Engineer: The target is a PPM-type phosphatase domain-containing protein from Actinomycetes: MTTTERTRIETAAATREGSTAPSGDATALFVLADETVGAALVDGIGHSDRVARTAGLLAEVAARTAARRGVLAGLLGAGELIADPGAGDEPEPDAVAAVAVTAPGDSTTRVAWVGDARAYGWDGERLTLYSTDQTMGQWVRQHNEVPAEIAAHHDAWVRVSLSTAVVATVREVEIPDPVVILTSDGVHDSVDHQTLEELVGRVLRAYGHNPGALAEALVGAARRVRGGDRDDATALVLIHQGPGDR
The starting design is a 64-residue minibinder: MKLTLAEYVEALVEEVKNSKGKIREKLKRILRNFLIDKKATLPPEKYEKVIRKERKEIEKVLSS

A model of the two together, with the target as the first chain:
Amino acid sequence: MTTTERTRIETAAATREGSTAPSGDATALFVLADETVGAALVDGIGHSDRVARTAGLLAEVAARTAARRGVLAGLLGAGELIADPGAGDEPEPDAVAAVAVTAPGDSTTRVAWVGDARAYGWDGERLTLYSTDQTMGQWVRQHNEVPAEIAAHHDAWVRVSLSTAVVATVREVEIPDPVVILTSDGVHDSVDHQTLEELVGRVLRAYGHNPGALAEALVGAARRVRGGDRDDATALVLIHQGPGDR
Amino acid sequence: MKLTLAEYVEALVEEVKNSKGKIREKLKRILRNFLIDKKATLPPEKYEKVIRKERKEIEKVLSS
């Protein structure tokens, strides 16, 4: 495999700390010798130093394990580090996450998530949300129990987190788009989908397929929620770069 | 912006208290079913910690 005609995988991440320090968000990247990329975005619940350190560890474990064993192993492996020990011990800080794996020559990126970490794809024209939030709000919307604005209040509680995830509750997809974006809720709850889509298009047009420029733009667009505190905003961008094609 | 389990229970109770009519009945059902599920899936001591602060309010909003 010595041809220069394979796609390249270029990845970058950015975090914009919210109103309360330290940030509970973390990202990690790991690349195998065969250029397989494992990438993880972890959104820690809370803002203490312990939350931040735990989120960092979880991201590193998830990315490395995913690169070696796949996205499901990455998420479940990270979750084992914070599973509740019982017996009155203090629980570890919890988190939600999204994990992606791809390699040069792959036509898709495999992504798995728990909770309300999100995964998008950009096909050159549209931004598509490929994940489905595992929140109580999303469950309520699917059952049409109350008006949509009331369902949104329930998005604050995640139904699945790293500490509670099992094989049956982890969701995964294959994203066929050349640009893959993982976000924490600081990005996607503060900016509506149309605004995100327009931003992605503008940035990629202005800077080309530059994952760093896109990640910084996504977190830079984050705004205050309900006029109050701004949440940590994190984006991880992974781009299949063609050899000058399309 | 993610709530802990205890914080979500508190928010659910407050939401029921501030609602009326058919919406209130739907929210009461959501709260009731949520607590039934958590009582069934959590160790008893953890469930008790979750509802302790809101026990009286839960009983008030669900009993009527």
């Amino acid at each position: 495999m010595t041809t220069t005609e394979r796609t390249r995988i270029e990845t970058a991440a950015a975090t914009r700390e919210g109103s309360t320090a330290p940030s509970g968000d973390a990202t990690a990247l790991f690349v195998l010798a065969d250029e397989t990329v494992g990438a993880a975005l972890v959104d820690g619940i809370g803002h203490s130093d312990r939350v931040a350190r735990t989120a960092g560890l979880l991201a590193e474990v998830a990315a490395r394990t995913a690169a070696r064993r796949g996205v499901l192993a990455g998420l479940l492996g990270a979750g084992e580090l914070i599973a509740d020990p019982g017996a009155g011990d203090e629980p570890e800080p919890d988190a939600v996450a999204a994990v992606a794996v791809t390699a040069p020559g792959d036509s898709t990126t495999r992504v798995a998530w728990v909770g309300d970490a999100r995964a998008y794809g950009w096909d050159g024209e549209r931004l598509t949300l490929y994940s489905t939030d595992q929140t109580m709000g999303q469950w309520v919307r699917q059952h049409n129990e109350v008006p949509a604005e009331i369902a949104a209040h329930h998005d604050a509680w995640v139904r699945v987190s790293l500490s509670t995830a099992v094989v049956a509750t982890v969701r995964e997809v294959e994203i066929p788009d050349p640009v893959v974006i993982l976000t924490s809720d600081g990005v996607h709850d503060s900016v509506d989908h149309q605004t995100l889509e327009e931003l992605v298009g503008r940035v990629l047009r202005a800077y080309g397929h530059n994952p760093g420029a896109l990640a910084e733009a996504l977190v830079g667009a984050a705004r205050r929620v309900r006029g109050g505190d701004r949440d940590d905003a994190t984006a991880l961008v992974l781009i299949h770069q063609g050899p000058g094609d399309r | 912006m993610k709530l802990t389990l205890a914080e979500y229970v508190e928010a659910l109770v407050e939401e029921v208290k501030n609602s009326k009519g058919k919406i209130r009945e739907k929210l009461k059902r959501i709260l009731r079913n949520f607590l039934i599920d958590k009582k069934a899936t959590l160790p008893p001591e953890k469930y008790e910690k979750v509802i302790r602060k809101e026990r009286k309010e839960i009983e008030k909003v669900l009993s009527s």
Where does it sit?

Analyst: Its N-terminal loop puts K2 among the target's acidic D43, D116 and D185. Its first two helices cover a largely hydrophobic target surface including M136, V140, V146, H154 and W157, and its third approaches target D84. All structures and binding outcomes here are computed, not measured.

Engineer: The first step makes L3G and K49R. L3 packs against target A156 and shares a backbone hydrogen bond with it; K49 has no steady partner. Would these mutations disrupt binding?

Analyst: No, they enhance predicted binding, and this becomes the parent, the design that further steps build on. The pose shifts. G3 bonds backbone to backbone with target A156 and V158, while R49 reaches the target's A83 backbone and D84. Glycine's flexibility may let the loop lie closer, though either mutation could be responsible.

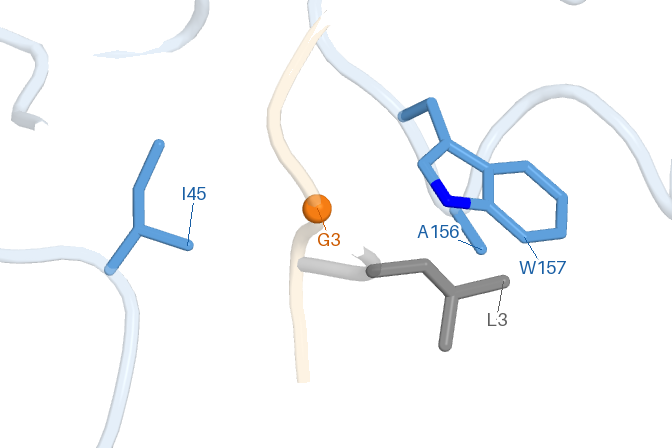
L3G near target I45, A156 and W157, with the old side chain gray, the new one orange and target residues blue. Here and below, any dashes link polar atoms that lie close in one sampled model; the text counts only contacts that most of the models share.

Engineer: Next come K2E, L5I and P43L. K2 forms salt bridges with the target's aspartates, L5 rests on target M136, and P43 on target V166. How do they look for binding?

Analyst: Poor; predicted binding deteriorates, so the parent stays. In a shifted pose, E2 leaves the aspartates for target A156 and W157, probably through charge repulsion. I5 keeps its partner, and L43 only grazes target R159.

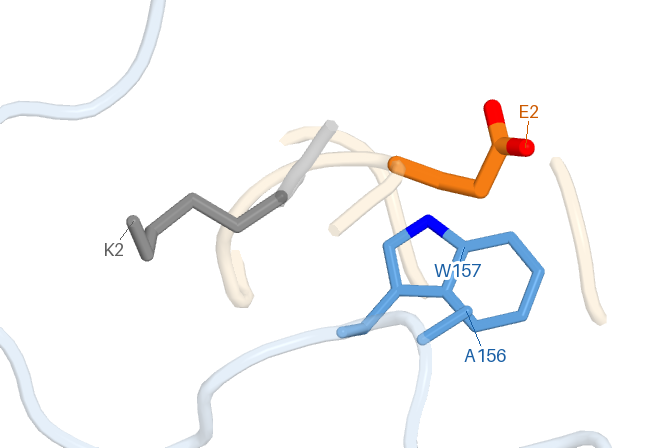
K2E near target A156 and W157, with the old binder laid onto the new pose.

Engineer: Take L27W, R49V and R52H. L27 brushes target I150 and H154, while both arginines engage target D84, R52 through a salt bridge. Is this variant an improvement over the parent?

Analyst: No, it's a large predicted setback. W27 packs on target I150 and H154, but neighboring binder contacts disappear, suggesting crowding. V49 settles on target P85 and H52 has no steady partner, so losing positive charge beside target D84 may also hurt.

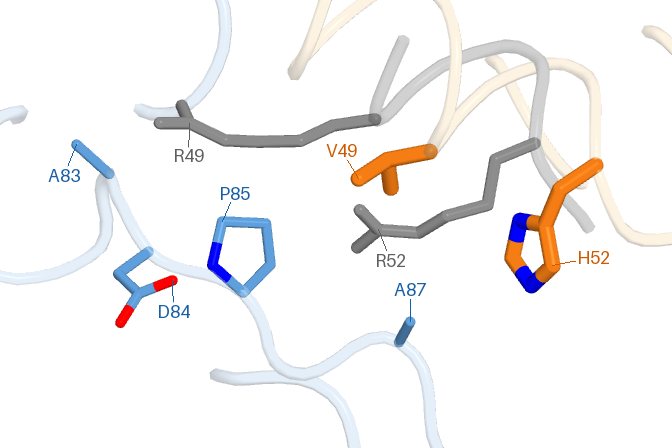
R49V and R52H near target A83, D84, P85 and A87.

Engineer: L12 lightly touches target H154, and I30 packs against target V140, N144 and V146. Is binding preserved with L12K and I30V?

Analyst: No, it's sharply reduced in the prediction. K12 lies against target H154 and W157, and V30 keeps only target N144. A charge at this hydrophobic face may be costly, and valine may be too short to cover the patch.

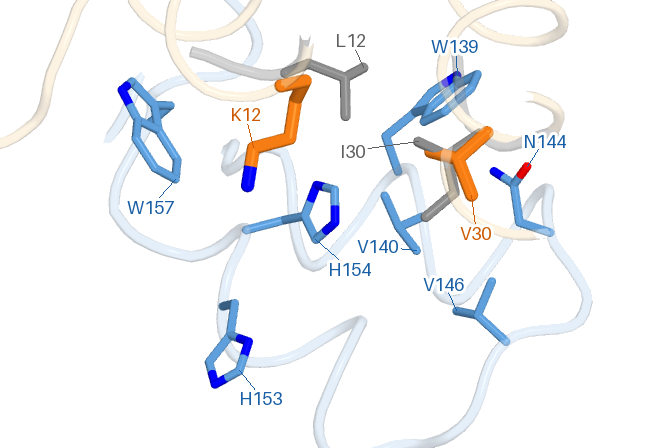
I30V and L12K near target V140, N144, V146, H154 and W157.

Engineer: Now K2Y, E7D and F34Y. K2 holds the target's aspartates, E7 skims target W157, and F34 packs on target M136 and W139. With only these differences, would binding remain the same?

Analyst: No, it's predicted to fall steeply. Y2 moves to target A156 and W157, D7 rests on that tryptophan, and Y34 keeps only target M136. The binder's G3 also loses its backbone bonds. Tyrosine cannot replace lysine's salt bridges, a likely part of the cost.

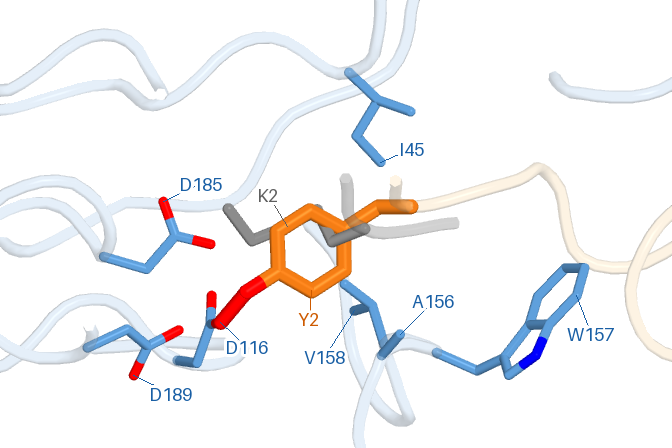
K2Y near target D116, A156, W157 and D185.

Engineer: Would A6G, F34Y and K38H disrupt binding? A6 has no steady contact, F34 sits on target M136 and W139, and K38 grazes target R159.

Analyst: Yes, modelled binding is badly disrupted. Y34 and H38 keep the old partners and G6 brushes target P85, yet the binder's G3 bonds vanish again. The added hydroxyl may displace the binder, or glycine may loosen its first helix.

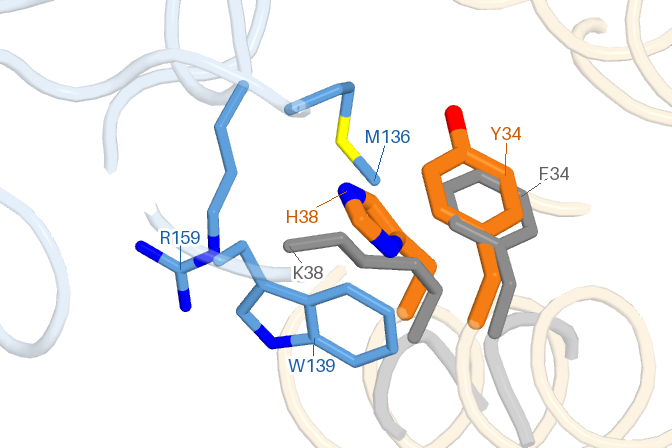
F34Y and K38H near target M136, W139 and R159.

Engineer: How do K2E, A11D and D37N look? In the parent, K2 pairs with the target's aspartates, A11 packs on target W157, and D37 on target W139.

Analyst: Very poor; predicted binding collapses, and no reliable pose emerges to show new contacts. Plausibly, the acidic cluster repels E2 while D11 puts a charge against an aromatic ring.

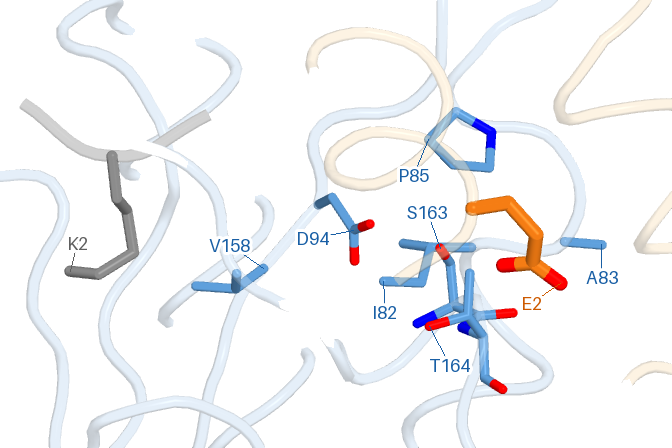
K2E with the variant laid onto the earlier design's pose, showing target A83, P85, D94 and V158.

Engineer: M1 lightly touches target H47, A156 and D231. K26 packs on target V146. K46 bonds to the target backbone at S163 and A165 and rests on T164. Do M1S, K26F and K46T improve on the parent?

Analyst: No, they're a predicted step backward. F26 spreads over target V146, P147 and I150, and S1 remains loosely engaged. T46 keeps target T164 but loses the backbone bonds, perhaps because it is too short.

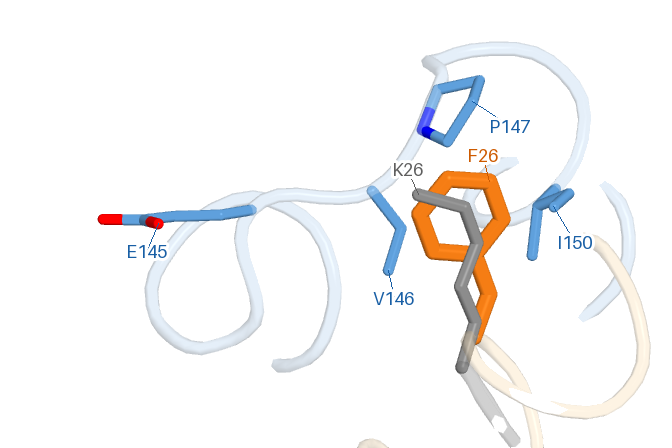
K26F near target E145, V146, P147 and I150.

Engineer: Is binding preserved with K2Y, G3E and F34M? They replace the lysine in the target's acidic cluster, the glycine bonded to target A156 and V158, and the ring on target M136 and W139.

Analyst: No, predicted binding is greatly reduced, with no dependable placement. Losing the charge and flexibility of the N-terminal loop together could explain it, but methionine's share is unknown.

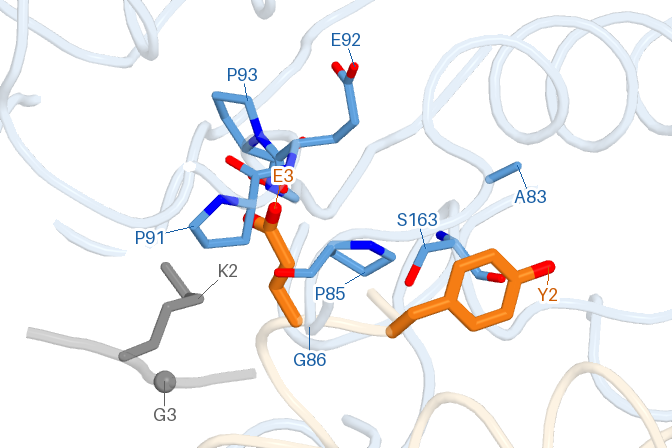
K2Y and G3E with the variant laid onto the earlier design's pose, showing target P85, E92, D94 and S163.

Engineer: Consider F34W, R49A and R52Y. F34 covers target M136 and W139, and the arginines engage target D84. Would binding remain the same?

Analyst: No, it's expected to drop heavily. W34 keeps both partners, but the binder's G3 bonds are lost, as with tyrosine at 34. A49 and Y52 only skim the target loop from D84 to G88. Both extra bulk and lost charge are suspects.

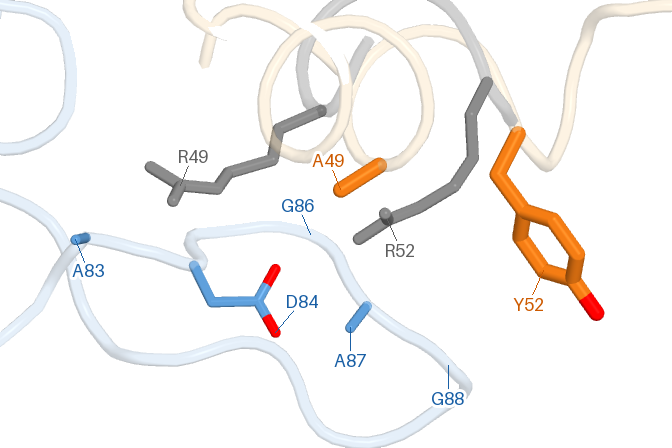
R49A and R52Y near target A83, D84, G86 and G88.

Engineer: G3 bonds to the backbone of target A156 and V158, and L27 brushes target I150 and H154. Would G3N and L27R disrupt binding?

Analyst: Yes, severely, according to the prediction. N3 trades those bonds for contact with target I45, and R27 finds no steady partner. A side chain at 3 may hinder the close backbone approach, while arginine may suit the space between the binder's helices poorly.

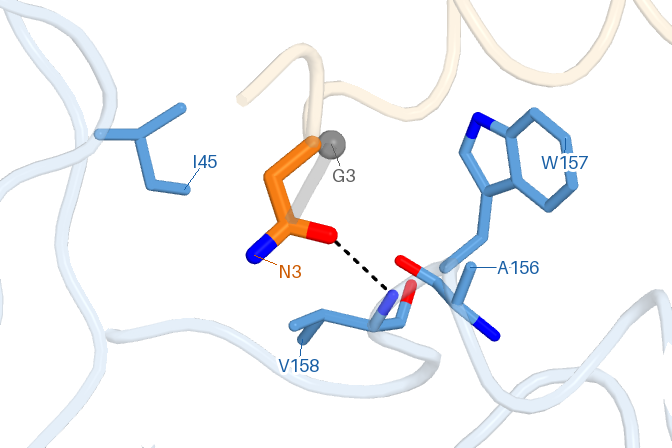
G3N near target I45, A156, W157 and V158.

Engineer: Y8 packs against target M136, H154 and W157, and both Y8 and E15 hydrogen-bond to that histidine. How do Y8L and E15Y look?

Analyst: Very poor; computed binding deteriorates drastically, and the pose is too uncertain to read. Leucine has neither tyrosine's ring nor its hydroxyl, which may matter, although E15Y could contribute.

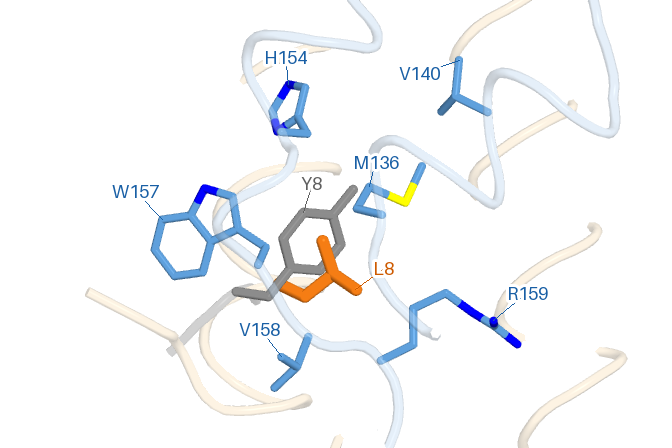
Y8L near target M136, V140, H154 and W157.

Engineer: E15 bonds to target H154, and K26 lies on target V146. Is the E15K, K26R variant an improvement?

Analyst: No, it's predicted to be on par, and the parent stays. K15 has no steady contact, while R26 keeps target V146. The hydrogen bond from position 15 therefore seems dispensable.

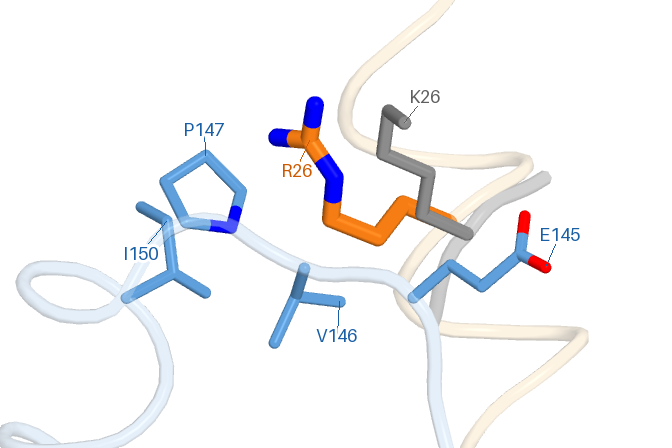
K26R near target E145, V146, P147 and I150.

Engineer: Is binding preserved with Y8R, A11I and K53Q? Y8 sits among target M136, H154 and W157, A11 touches that tryptophan, and K53 has no steady partner.

Analyst: No, predicted binding is far weaker, without a trustworthy pose. Arginine would bring charge into a largely hydrophobic pocket, and isoleucine may crowd target W157.

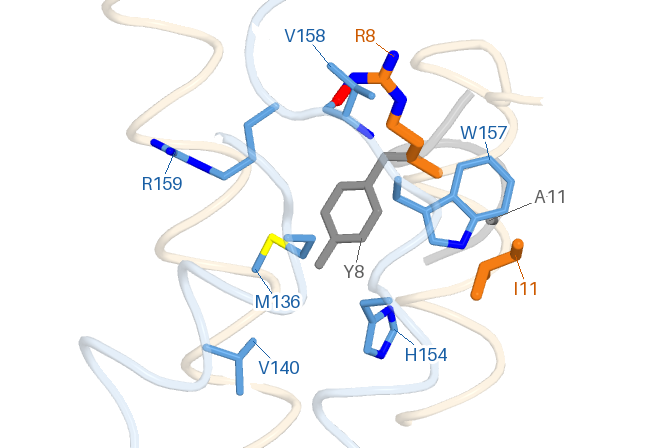
Y8R and A11I near target M136, H154 and W157.

Engineer: Then Y8M, D37W and K46Y. Y8 fills that same pocket, D37 rests on target W139, and K46 bonds to the target backbone at S163 and A165. Would binding remain the same?

Analyst: No, modelled binding decreases greatly, and the placement is again uncertain. Hydrophobicity alone may not suffice at position 8, though the two new aromatic rings could also clash.

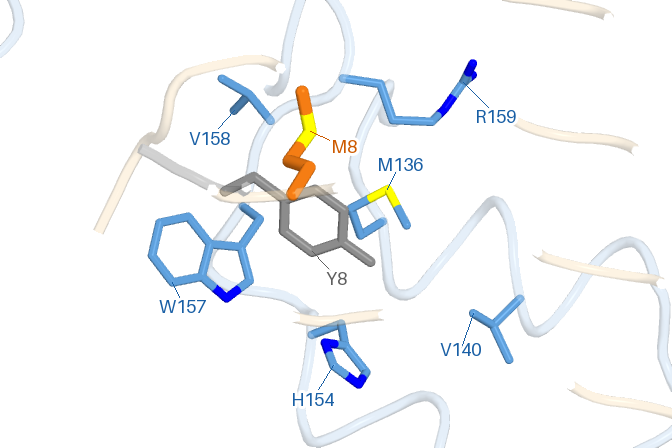
Y8M near target M136, V140, H154 and W157.

Engineer: K38 grazes target R159, P43 packs on target V166, and K46 contacts target S163, T164 and A165. Would K38I, P43T and K46Q disrupt binding?

Analyst: No, they enhance predicted binding, giving a new parent. I38 still grazes target R159, T43 has no steady contact, and Q46 keeps the backbone bond to target S163. Binder D37 gains a salt bridge to target R159 and a hydrogen bond to target W139. Removing lysine's charge near that arginine may help, but no mutation is tested alone.

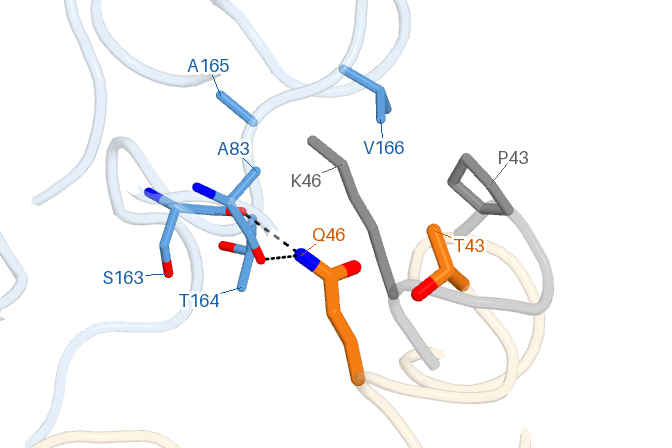
K46Q and P43T near target S163, T164, A165 and V166.

Engineer: On this parent, how do E15Q, K26F and E45A look? E15 bonds to target H154, K26 packs on target V146, and binder E45 has no steady contact.

Analyst: Unremarkable, with predicted binding about unchanged, so they aren't kept. Q15 only brushes target H154, A45 stays unengaged, and F26 again covers target V146, P147 and I150 without evident benefit. That suggests the earlier loss with K26F comes from M1S or K46T.

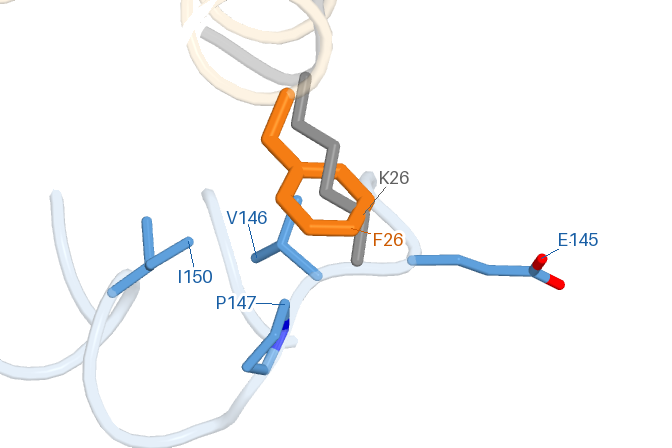
K26F beside target E145, V146, P147 and I150.

Engineer: Which design is best overall?

Analyst: The one carrying L3G, K38I, P43T, K46Q and K49R. It has a confidently modelled interface and is predicted to bind far better than the start: MKGTLAEYVEALVEEVKNSKGKIREKLKRILRNFLIDIKATLTPEQYERVIRKERKEIEKVLSS

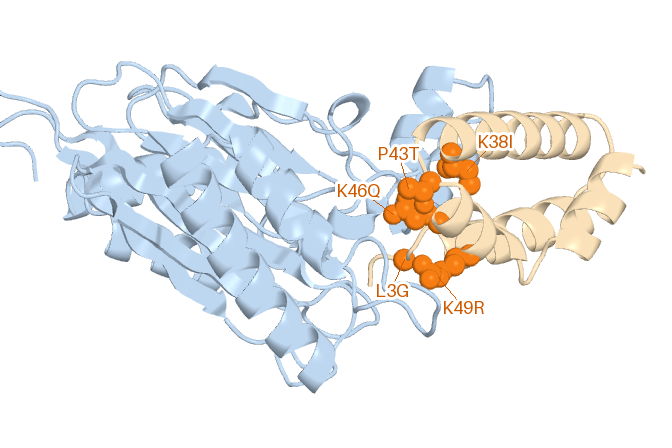
The whole final complex, with the target pale blue, the binder pale orange and side chains that differ from the start as orange spheres.

Engineer: What does this target want from a binder?

Analyst: Since the mutations come in groups, the assignments are inferences. The predictions favor lysine at binder position 2 for target D43, D116 and D185, then glycine at 3 for backbone pairing with target A156 and V158. They favor tyrosine at 8 among target M136, H154 and W157, with a small alanine at 11.

On the second helix, they favor isoleucine at 30 against target V140, phenylalanine at 34 against target M136 and W139, and aspartate at 37 facing target R159. On the third, they favor a long polar side chain at 46 that reaches the target's S163 backbone, and arginines at 49 and 52 near the target's D84 loop.

Binder positions 15 and 26 look tolerant. The predictions argue against losing the positive charge at 2, adding a side chain at 3, replacing the tyrosine at 8, placing charge at 11 or 12, and enlarging the side chains at 27 or 34.